# Redesigning a minibinder against a response regulator

The target is a response regulator from Pseudomonadota.

Target sequence: MNTKARATVAVVDDDLVVLESVSDLLESAGYAALTFSSANALLRGEALQAIDCLISDICMPGLDGWEVMALAHQQRPLLPIILFTADDQAARMTRSMPLARDVHALFRKPFDAQALLSAIADALEPRR

Starting binder sequence: SLSPAQRRLIEALRRNGFEVVKLKRAKLAGRYYIVVRDRNGREWVGPIASRNLDISEEEVERVIREFKEAAEEYAQ

A model of the two together, with the target as the first chain:
Amino acid sequence: MNTKARATVAVVDDDLVVLESVSDLLESAGYAALTFSSANALLRGEALQAIDCLISDICMPGLDGWEVMALAHQQRPLLPIILFTADDQAARMTRSMPLARDVHALFRKPFDAQALLSAIADALEPRR
Amino acid sequence: SLSPAQRRLIEALRRNGFEVVKLKRAKLAGRYYIVVRDRNGREWVGPIASRNLDISEEEVERVIREFKEAAEEYAQ
């Protein structure tokens, strides 16, 4: 019964150090982490159908995190999505954007490890 | 085996209330990430911009400011 991870979480970020830091944290908490250094790497495969939660950076070359969220939700409308930002500018804009209510949580870097894990756990709770 | 720059960063973080829990070189990036614990016991994860931790005093001050701002915002 405990032969597989607690859940599978995809992480998309063009910064490889961020990918490793988040992957290490997820695995320490019992999640399987699938990492993608670009949005196209995520969307090209079939990972989107296999994951339980998606974490994406907002500012990436090519498709940004908002575009990734929109495309992911076309296929998986209920997939929980958490967004990361490197600065306050993107966080401030999130409050005014119509798409903000589709985001499960938004984090700045540096991020609180426990808060991220709690947000993922909340995202995976069955709805009542 | 800590470099002089690594020791400066760790000591500066400690003076500002952060204990370094982990300092890890990312395998493919050639840069580091750091995990620090604040005085309330919360752990913060941040990438460090400098390659190989050749960090100037200005970068150390910036890193400390980022962790202080994150921890202060949370503690409200």

Every structure and binding effect described here is a computed prediction, not a measurement.

## 1. Ala26, Glu43 and Glu73

The candidate has arginine in place of Ala26, methionine in place of Glu43 and tyrosine in place of Glu73. Originally, Ala26 rests against target Val17 and Glu20, Glu43 pairs backbones with target Ala113, and Glu73 forms a salt bridge with target Arg108.

The predicted hold on the target is far looser, so the starting design remains the incumbent, the best so far. No reliable docked arrangement emerges, and the blame cannot be apportioned.

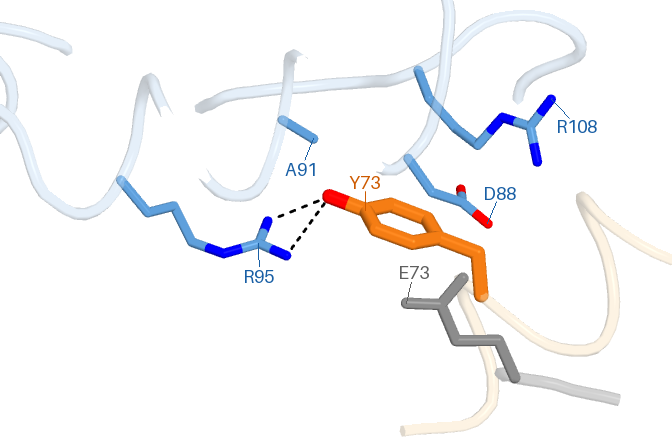
Tyrosine (orange) in place of binder Glu73 (gray), with target Asp88, Arg95 and Arg108 in blue. Each close-up shows one of several predicted models, with close polar atoms joined by dashes; only those that persist from model to model count as bonds in the text.

## 2. Lys27 and Val45

Asparagine goes in place of Lys27, which contacts target Glu20, and glutamine in place of Val45, which lies against target Phe111 and shares a backbone hydrogen bond with it.

Introduced together, they impair predicted binding and are dropped. Asn27 keeps a backbone hydrogen bond to target Glu20 but loses the packing, while Gln45 retains Phe111 and adds a hydrogen bond to target Ser21. The lost packing or the cost of burying an amide could be responsible.

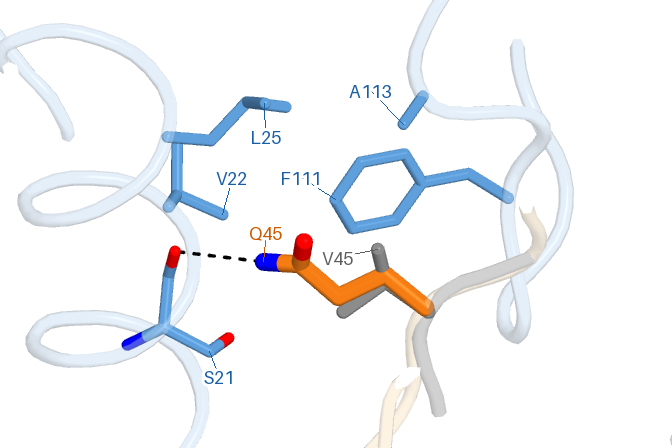
Glutamine in place of binder Val45, with target Ser21, Leu25 and Phe111.

## 3. Val45 and Glu66

This candidate carries threonine in place of Val45, beside target Phe111, and aspartate in place of Glu66, which leans on target Pro110 from the binder's second helix.

The pair greatly reduces modelled binding, and the incumbent stays. Both new residues keep the old contacts, leaving the loss unexplained. Threonine's hydroxyl may suit a nonpolar site poorly, but its effect is not isolated.

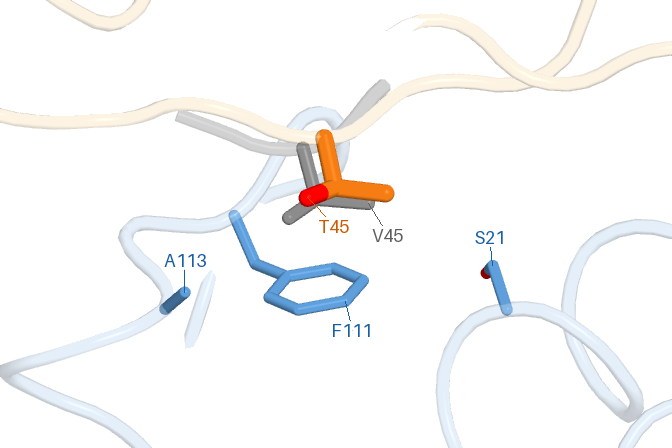
Threonine in place of binder Val45, with target Ser21, Phe111 and Ala113.

## 4. Arg25 and Ala26

The binder's first strand takes proline in place of Arg25, which grazes target Glu20, and methionine in place of Ala26, which meets target Val17 and Glu20.

Under these replacements predicted binding is much worse, and neither is kept. The binder has no dependable placement. Proline, lacking an amide hydrogen, may disrupt the strand, or methionine may crowd the target helix.

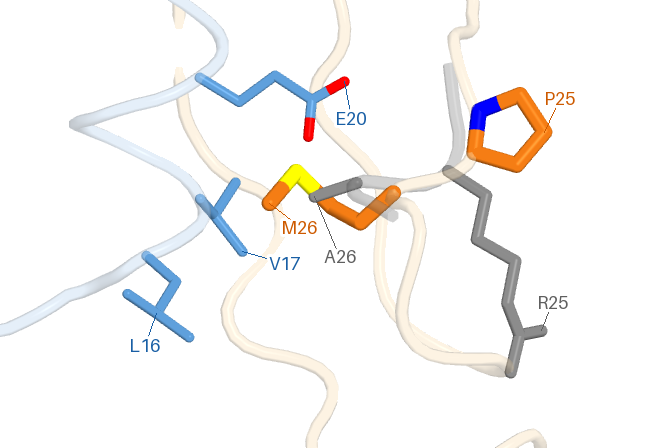
Proline and methionine in place of binder Arg25 and Ala26, with target Leu16, Val17 and Glu20.

## 5. Tyr32

The sole replacement is phenylalanine in place of Tyr32, a second-strand residue that only brushes target Val17.

This candidate is predicted to bind about as strongly as the incumbent, which stays. Phe32 is equally peripheral, and binder Glu43 picks up a backbone hydrogen bond to target Gln114. The tyrosine hydroxyl appears dispensable.

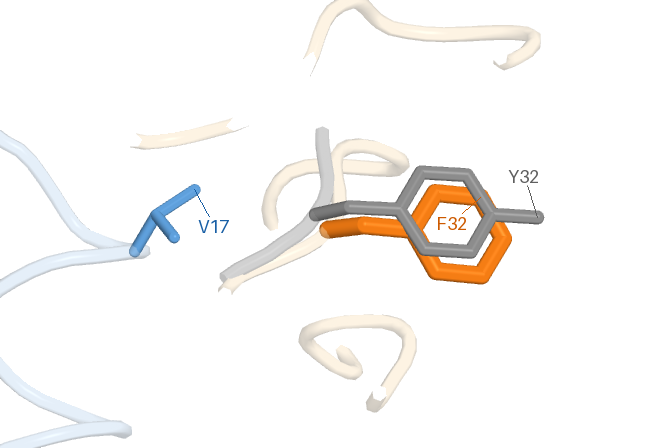
Phenylalanine in place of binder Tyr32, with target Val17.

## 6. Glu43 and Val45

The binder's third strand receives tyrosine in place of Glu43 and alanine in place of Val45. The original residues pair backbones with target Ala113 and Phe111, respectively.

Following these replacements, the binder is expected to bind far less tightly, and both are discarded. No convincing complex forms in the model. Alanine plausibly leaves too little side chain against target Phe111, though the tyrosine could also contribute.

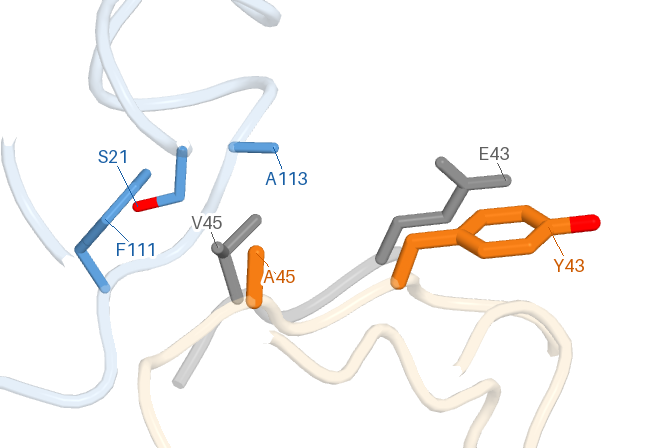
Tyrosine and alanine in place of binder Glu43 and Val45, with target Ser21, Phe111 and Ala113.

## 7. Tyr33 and Glu66

Here arginine stands in place of Tyr33 and phenylalanine in place of Glu66. Binder Tyr33 lies across target Glu20, Ser21 and Asp24, hydrogen bonding to the last, while Glu66 touches target Pro110.

The computed hold is much looser, so the incumbent stands. The docking is too uncertain to read contacts from. Arginine might seem suited to the acidic helix, but it may be a poor substitute for a ring that both packs and hydrogen bonds. Phe66 is also a suspect.

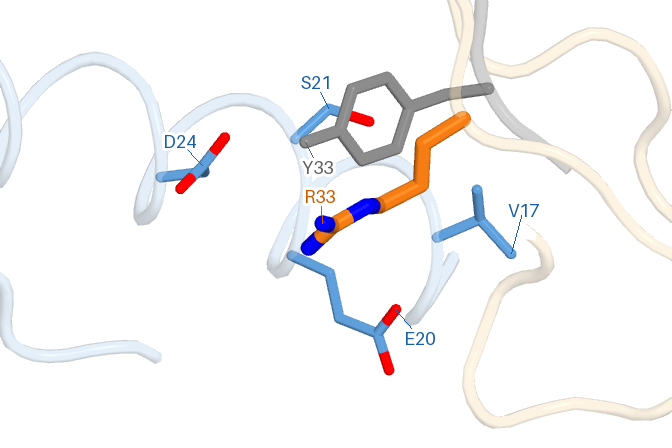
Arginine in place of binder Tyr33, with target Val17, Glu20, Ser21 and Asp24.

## 8. Glu43

The candidate has histidine in place of Glu43, whose backbone bonds to that of target Ala113.

Introduced alone, it has essentially no effect on predicted binding and is not adopted. His43 preserves the backbone pairing and adds packing and hydrogen bonds with target Gln114. These polar contacts may merely replace bonds to water, for little net gain.

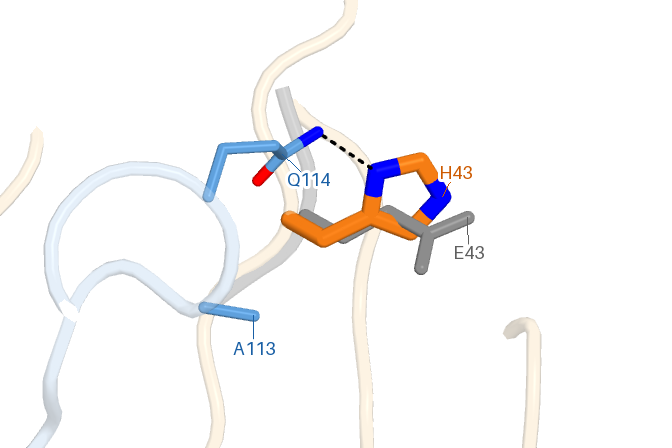
Histidine in place of binder Glu43, with target Ala113 and Gln114.

## 9. Lys27 and Phe67

Histidine goes in place of Lys27, the loop residue against target Glu20, and isoleucine in place of Phe67, which rests on target Pro110.

This variant reduces predicted binding and is set aside. His27 keeps only the backbone bond, binder Tyr33 also loses its packing with target Glu20, and Ile67 scarcely reaches Pro110. Aromatic rings sit well against proline, so losing one may matter, but packing thins at both sites.

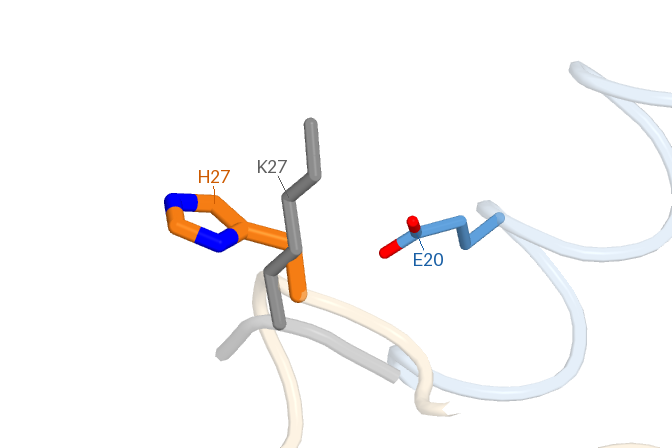
Histidine in place of binder Lys27, with target Glu20.

## 10. Glu66 and Ala70

The binder's second helix takes tryptophan in place of both Glu66 and Ala70, each in contact with target Pro110.

With this pair, modelled binding is far worse, and the incumbent remains. Both rings touch Pro110, and Trp70 also reaches target Arg108, so the contacts do not explain the drop. Perhaps two indoles are too bulky to fit without strain.

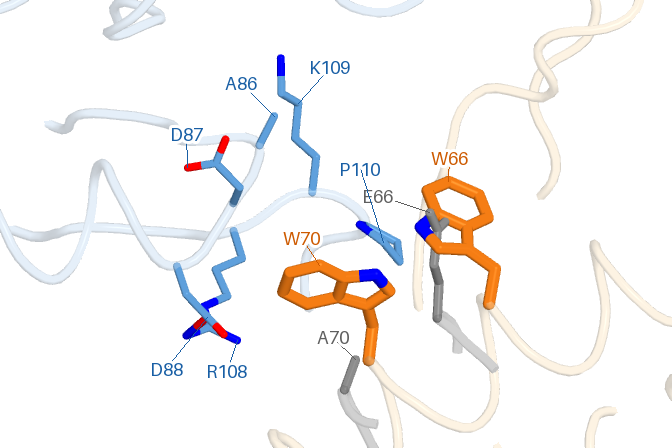
Tryptophans in place of binder Glu66 and Ala70, with target Asp87, Arg108 and Pro110.

## 11. Arg42

The replacement is histidine in place of Arg42, which forms a salt bridge from the third strand to target Asp112.

The candidate is computed to bind about as strongly as the incumbent and is not carried forward. His42 hydrogen bonds to Asp112 and lies against it, apparently making up for the salt bridge.

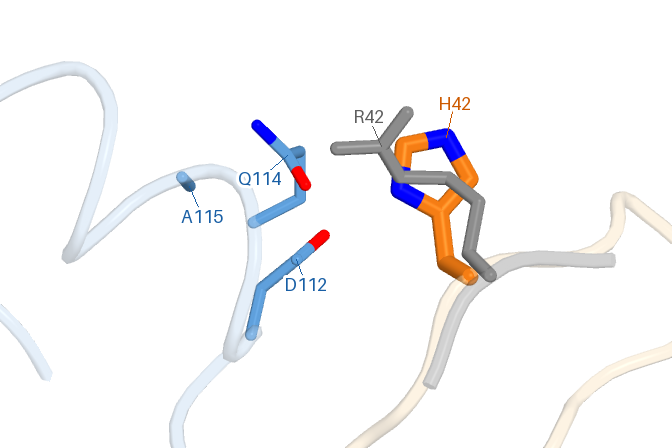
Histidine in place of binder Arg42, with target Asp112, Gln114 and Ala115.

## 12. Tyr32 and Phe67

This candidate has lysine in place of Tyr32, marginally in contact with target Val17, and methionine in place of Phe67, a partner of target Pro110.

After these replacements the binder is predicted to bind far less tightly, and neither is retained. The model finds no trustworthy binding mode. Losing the ring against Pro110 may hurt, and either aromatic residue might also support the binder's own fold.

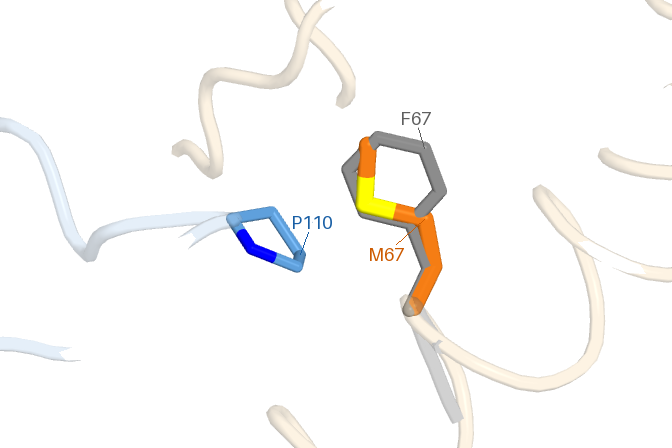
Methionine in place of binder Phe67, with target Pro110.

## 13. Lys22 and Glu43

Arginine in place of Lys22, which skims target Asp24, accompanies histidine in place of Glu43, the backbone partner of target Ala113.

The predicted hold is neither appreciably tighter nor looser, so the incumbent stays. Arg22 makes no lasting target contact, and His43 again engages target Gln114. Since histidine alone is neutral, the exchange at position 22 seems unimportant too.

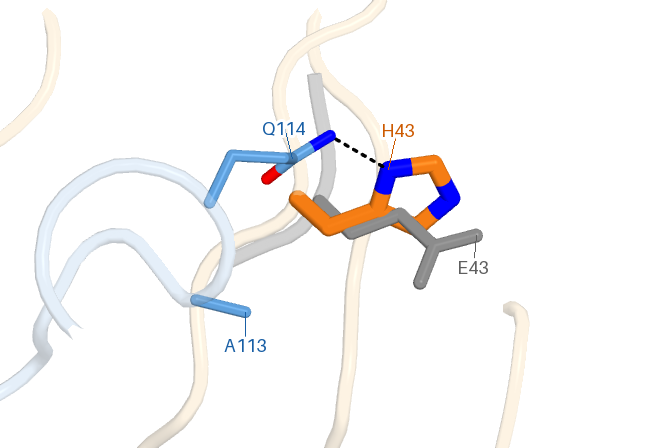
Histidine in place of binder Glu43, with target Ala113 and Gln114.

## 14. Glu66 and Glu73

The binder receives aspartate in place of Glu66, against target Pro110, and arginine in place of Glu73, the salt-bridge partner of target Arg108.

Together they improve predicted binding, and this candidate becomes the incumbent. Asp66 still touches Pro110. Arg73 bridges to target Asp88 while lying against Arg108 despite their like charges. The new ion pair may help, but neither replacement can be credited alone. Asp66 is tolerated here, which casts more suspicion on Thr45 in candidate 3.

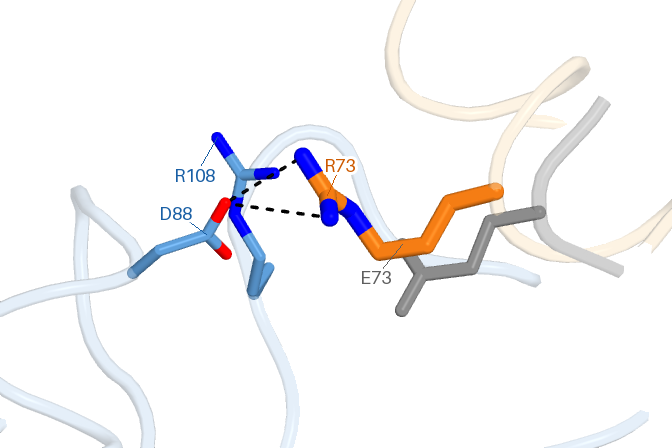
Arginine in place of binder Glu73, with target Asp88 and Arg108.

## 15. Val45

The new incumbent takes isoleucine in place of Val45, which meets target Phe111 through both packing and a backbone bond.

The replacement improves modelled binding and is carried forward. Ile45 keeps both interactions and also reaches target Leu25 and Ala113. One extra carbon probably fills spare room in this hydrophobic pocket, while the retained beta branching suits a strand.

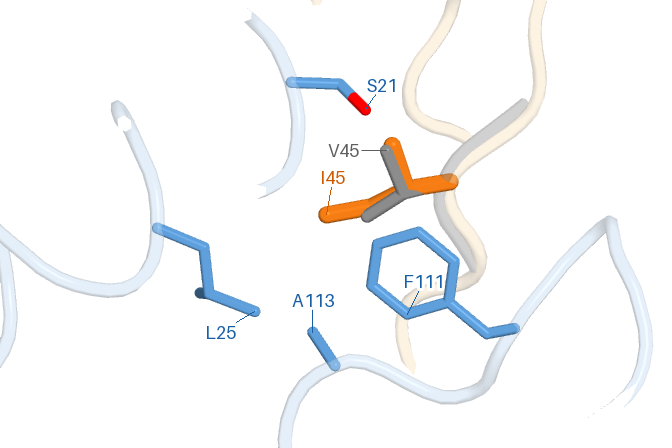
Isoleucine in place of binder Val45, with target Leu25, Phe111 and Ala113.

## 16. Ala26, Lys27 and Glu69

The candidate has tyrosine in place of Ala26, histidine in place of Lys27 and tyrosine in place of Glu69. In the incumbent, Ala26 touches target Val17 and Glu20, Lys27 bonds through its backbone to that glutamate, and Glu69 sits near the like-charged target Asp87.

Under these replacements predicted binding is far worse, and all are dropped. Tyr26 adds contact with target Leu16 and Tyr69 hydrogen bonds to Asp87, but His27 loses steady contact with the target. A bulky residue at 26 may displace the loop, though that is not tested separately.

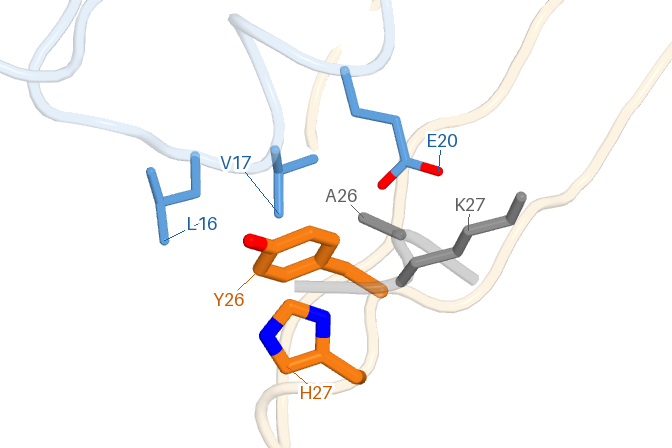
Tyrosine and histidine in place of binder Ala26 and Lys27, with target Leu16, Val17 and Glu20.

## 17. Leu53, Arg73 and Tyr74

Phenylalanine goes in place of Leu53, a loop residue without stable target contact, and glutamate in place of both Arg73 and Tyr74. In the incumbent's model, Arg73 now bridges to target Asp87 and still abuts target Arg108, while Tyr74 grazes target Asp112.

Following these replacements, the binder is expected to bind more tightly, and it becomes the incumbent. Phe53 makes no steady contact either. Glu73 restores the salt bridge with Arg108, although it lies near target Asp88, and Glu74 sits close to the similarly acidic Asp112. Relieving the repulsion between arginines may help, but these mixed contacts do not clearly explain the gain.

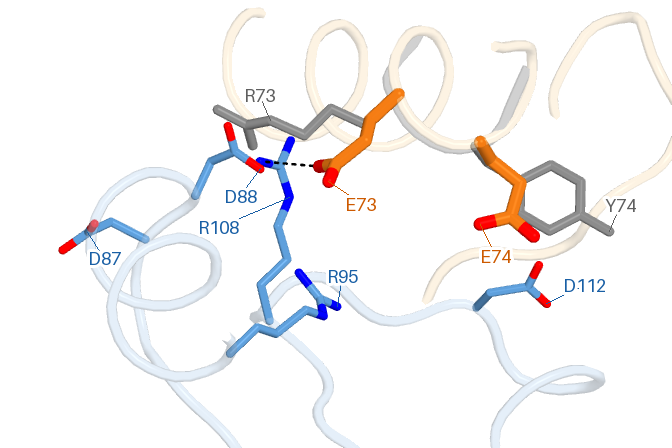
Glutamates in place of binder Arg73 and Tyr74, with target Asp87, Asp88, Arg108 and Asp112.

## 18. Leu28 and Ile45

This candidate has phenylalanine in place of Leu28, which just reaches target Leu16 and Glu20, and methionine in place of Ile45, seated among target Leu25, Phe111 and Ala113.

The predicted hold is far looser, and the incumbent stays. Phe28 remains peripheral, Met45 keeps the pocket contacts and adds target Ser21, and binder Tyr33 loses contact with target Val17. Those shifts hardly explain so large a loss. Flexible, unbranched methionine may brace the strand less well, but Phe28 could share the blame.

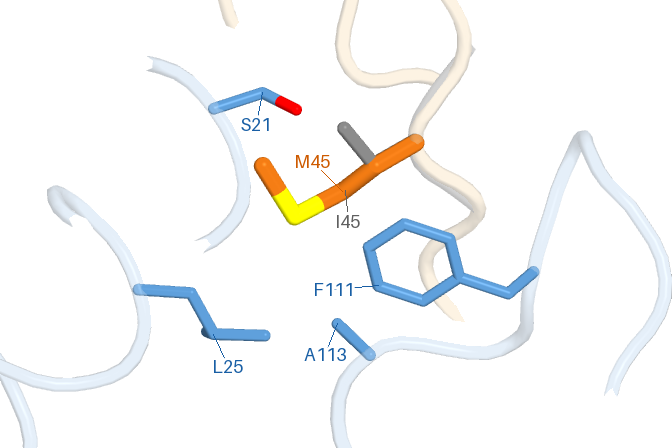
Methionine in place of binder Ile45, with target Ser21, Leu25, Phe111 and Ala113.

## What the predictions favor

The best design overall is candidate 17: SLSPAQRRLIEALRRNGFEVVKLKRAKLAGRYYIVVRDRNGREWIGPIASRNFDISEEEVERVIRDFKEAAEEEAQ

It differs from the start by Ile45, Phe53, Asp66 and Glu74. It is predicted to bind far better, and its interface is modelled with confidence.

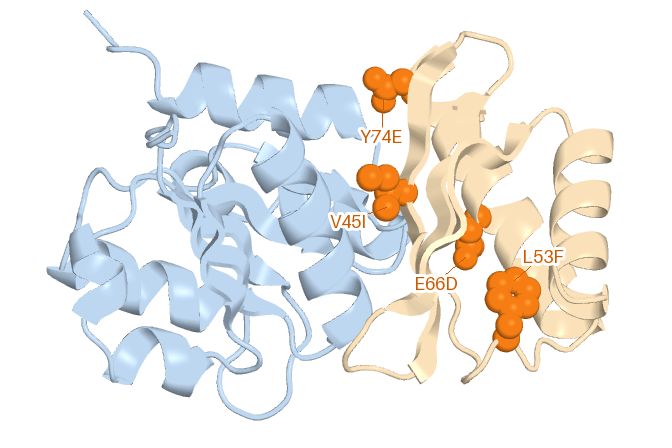
The final complex, with the target pale blue, the binder pale orange and the side chains that differ from the start as orange spheres.

The predictions favor a binder whose third strand pairs backbones with target Phe111 and Ala113 through positions 45 and 43. Position 45 does best with a beta-branched hydrophobic side chain, and isoleucine there is the only replacement shown to improve predicted binding by itself. Alongside, binder Trp44 covers target Phe111 and Asp112. Position 43 accepts glutamate or histidine, and position 42 can meet Asp112 with arginine or histidine.

Against the target helix, the favored binder keeps a small Ala26, the backbone bond from Lys27, and the ring and hydroxyl of Tyr33. Binder Lys24 pairs with target Glu20 and Asp24, and binder Arg31 with target Asp15, though neither basic residue is varied. Binder Pro47 touches target Val17, but does so in losing candidates too.

On the binder's second helix, the predictions favor aromatic Phe67 and a compact Asp66 against target Pro110. Position 73 faces both acidic and basic target residues, and either charge appears in an improved design, with glutamate bridging to target Arg108 in the best.

The choices to avoid are proline at binder position 25, bulk at 26, 66 or 70, loss of the rings at 33 or 67, and polar, very small or unbranched residues at 45. Each appears only alongside other replacements, so these cautions remain inferences. Extra contacts alone are a poor guide, since several candidates gain them with no improvement in predicted binding.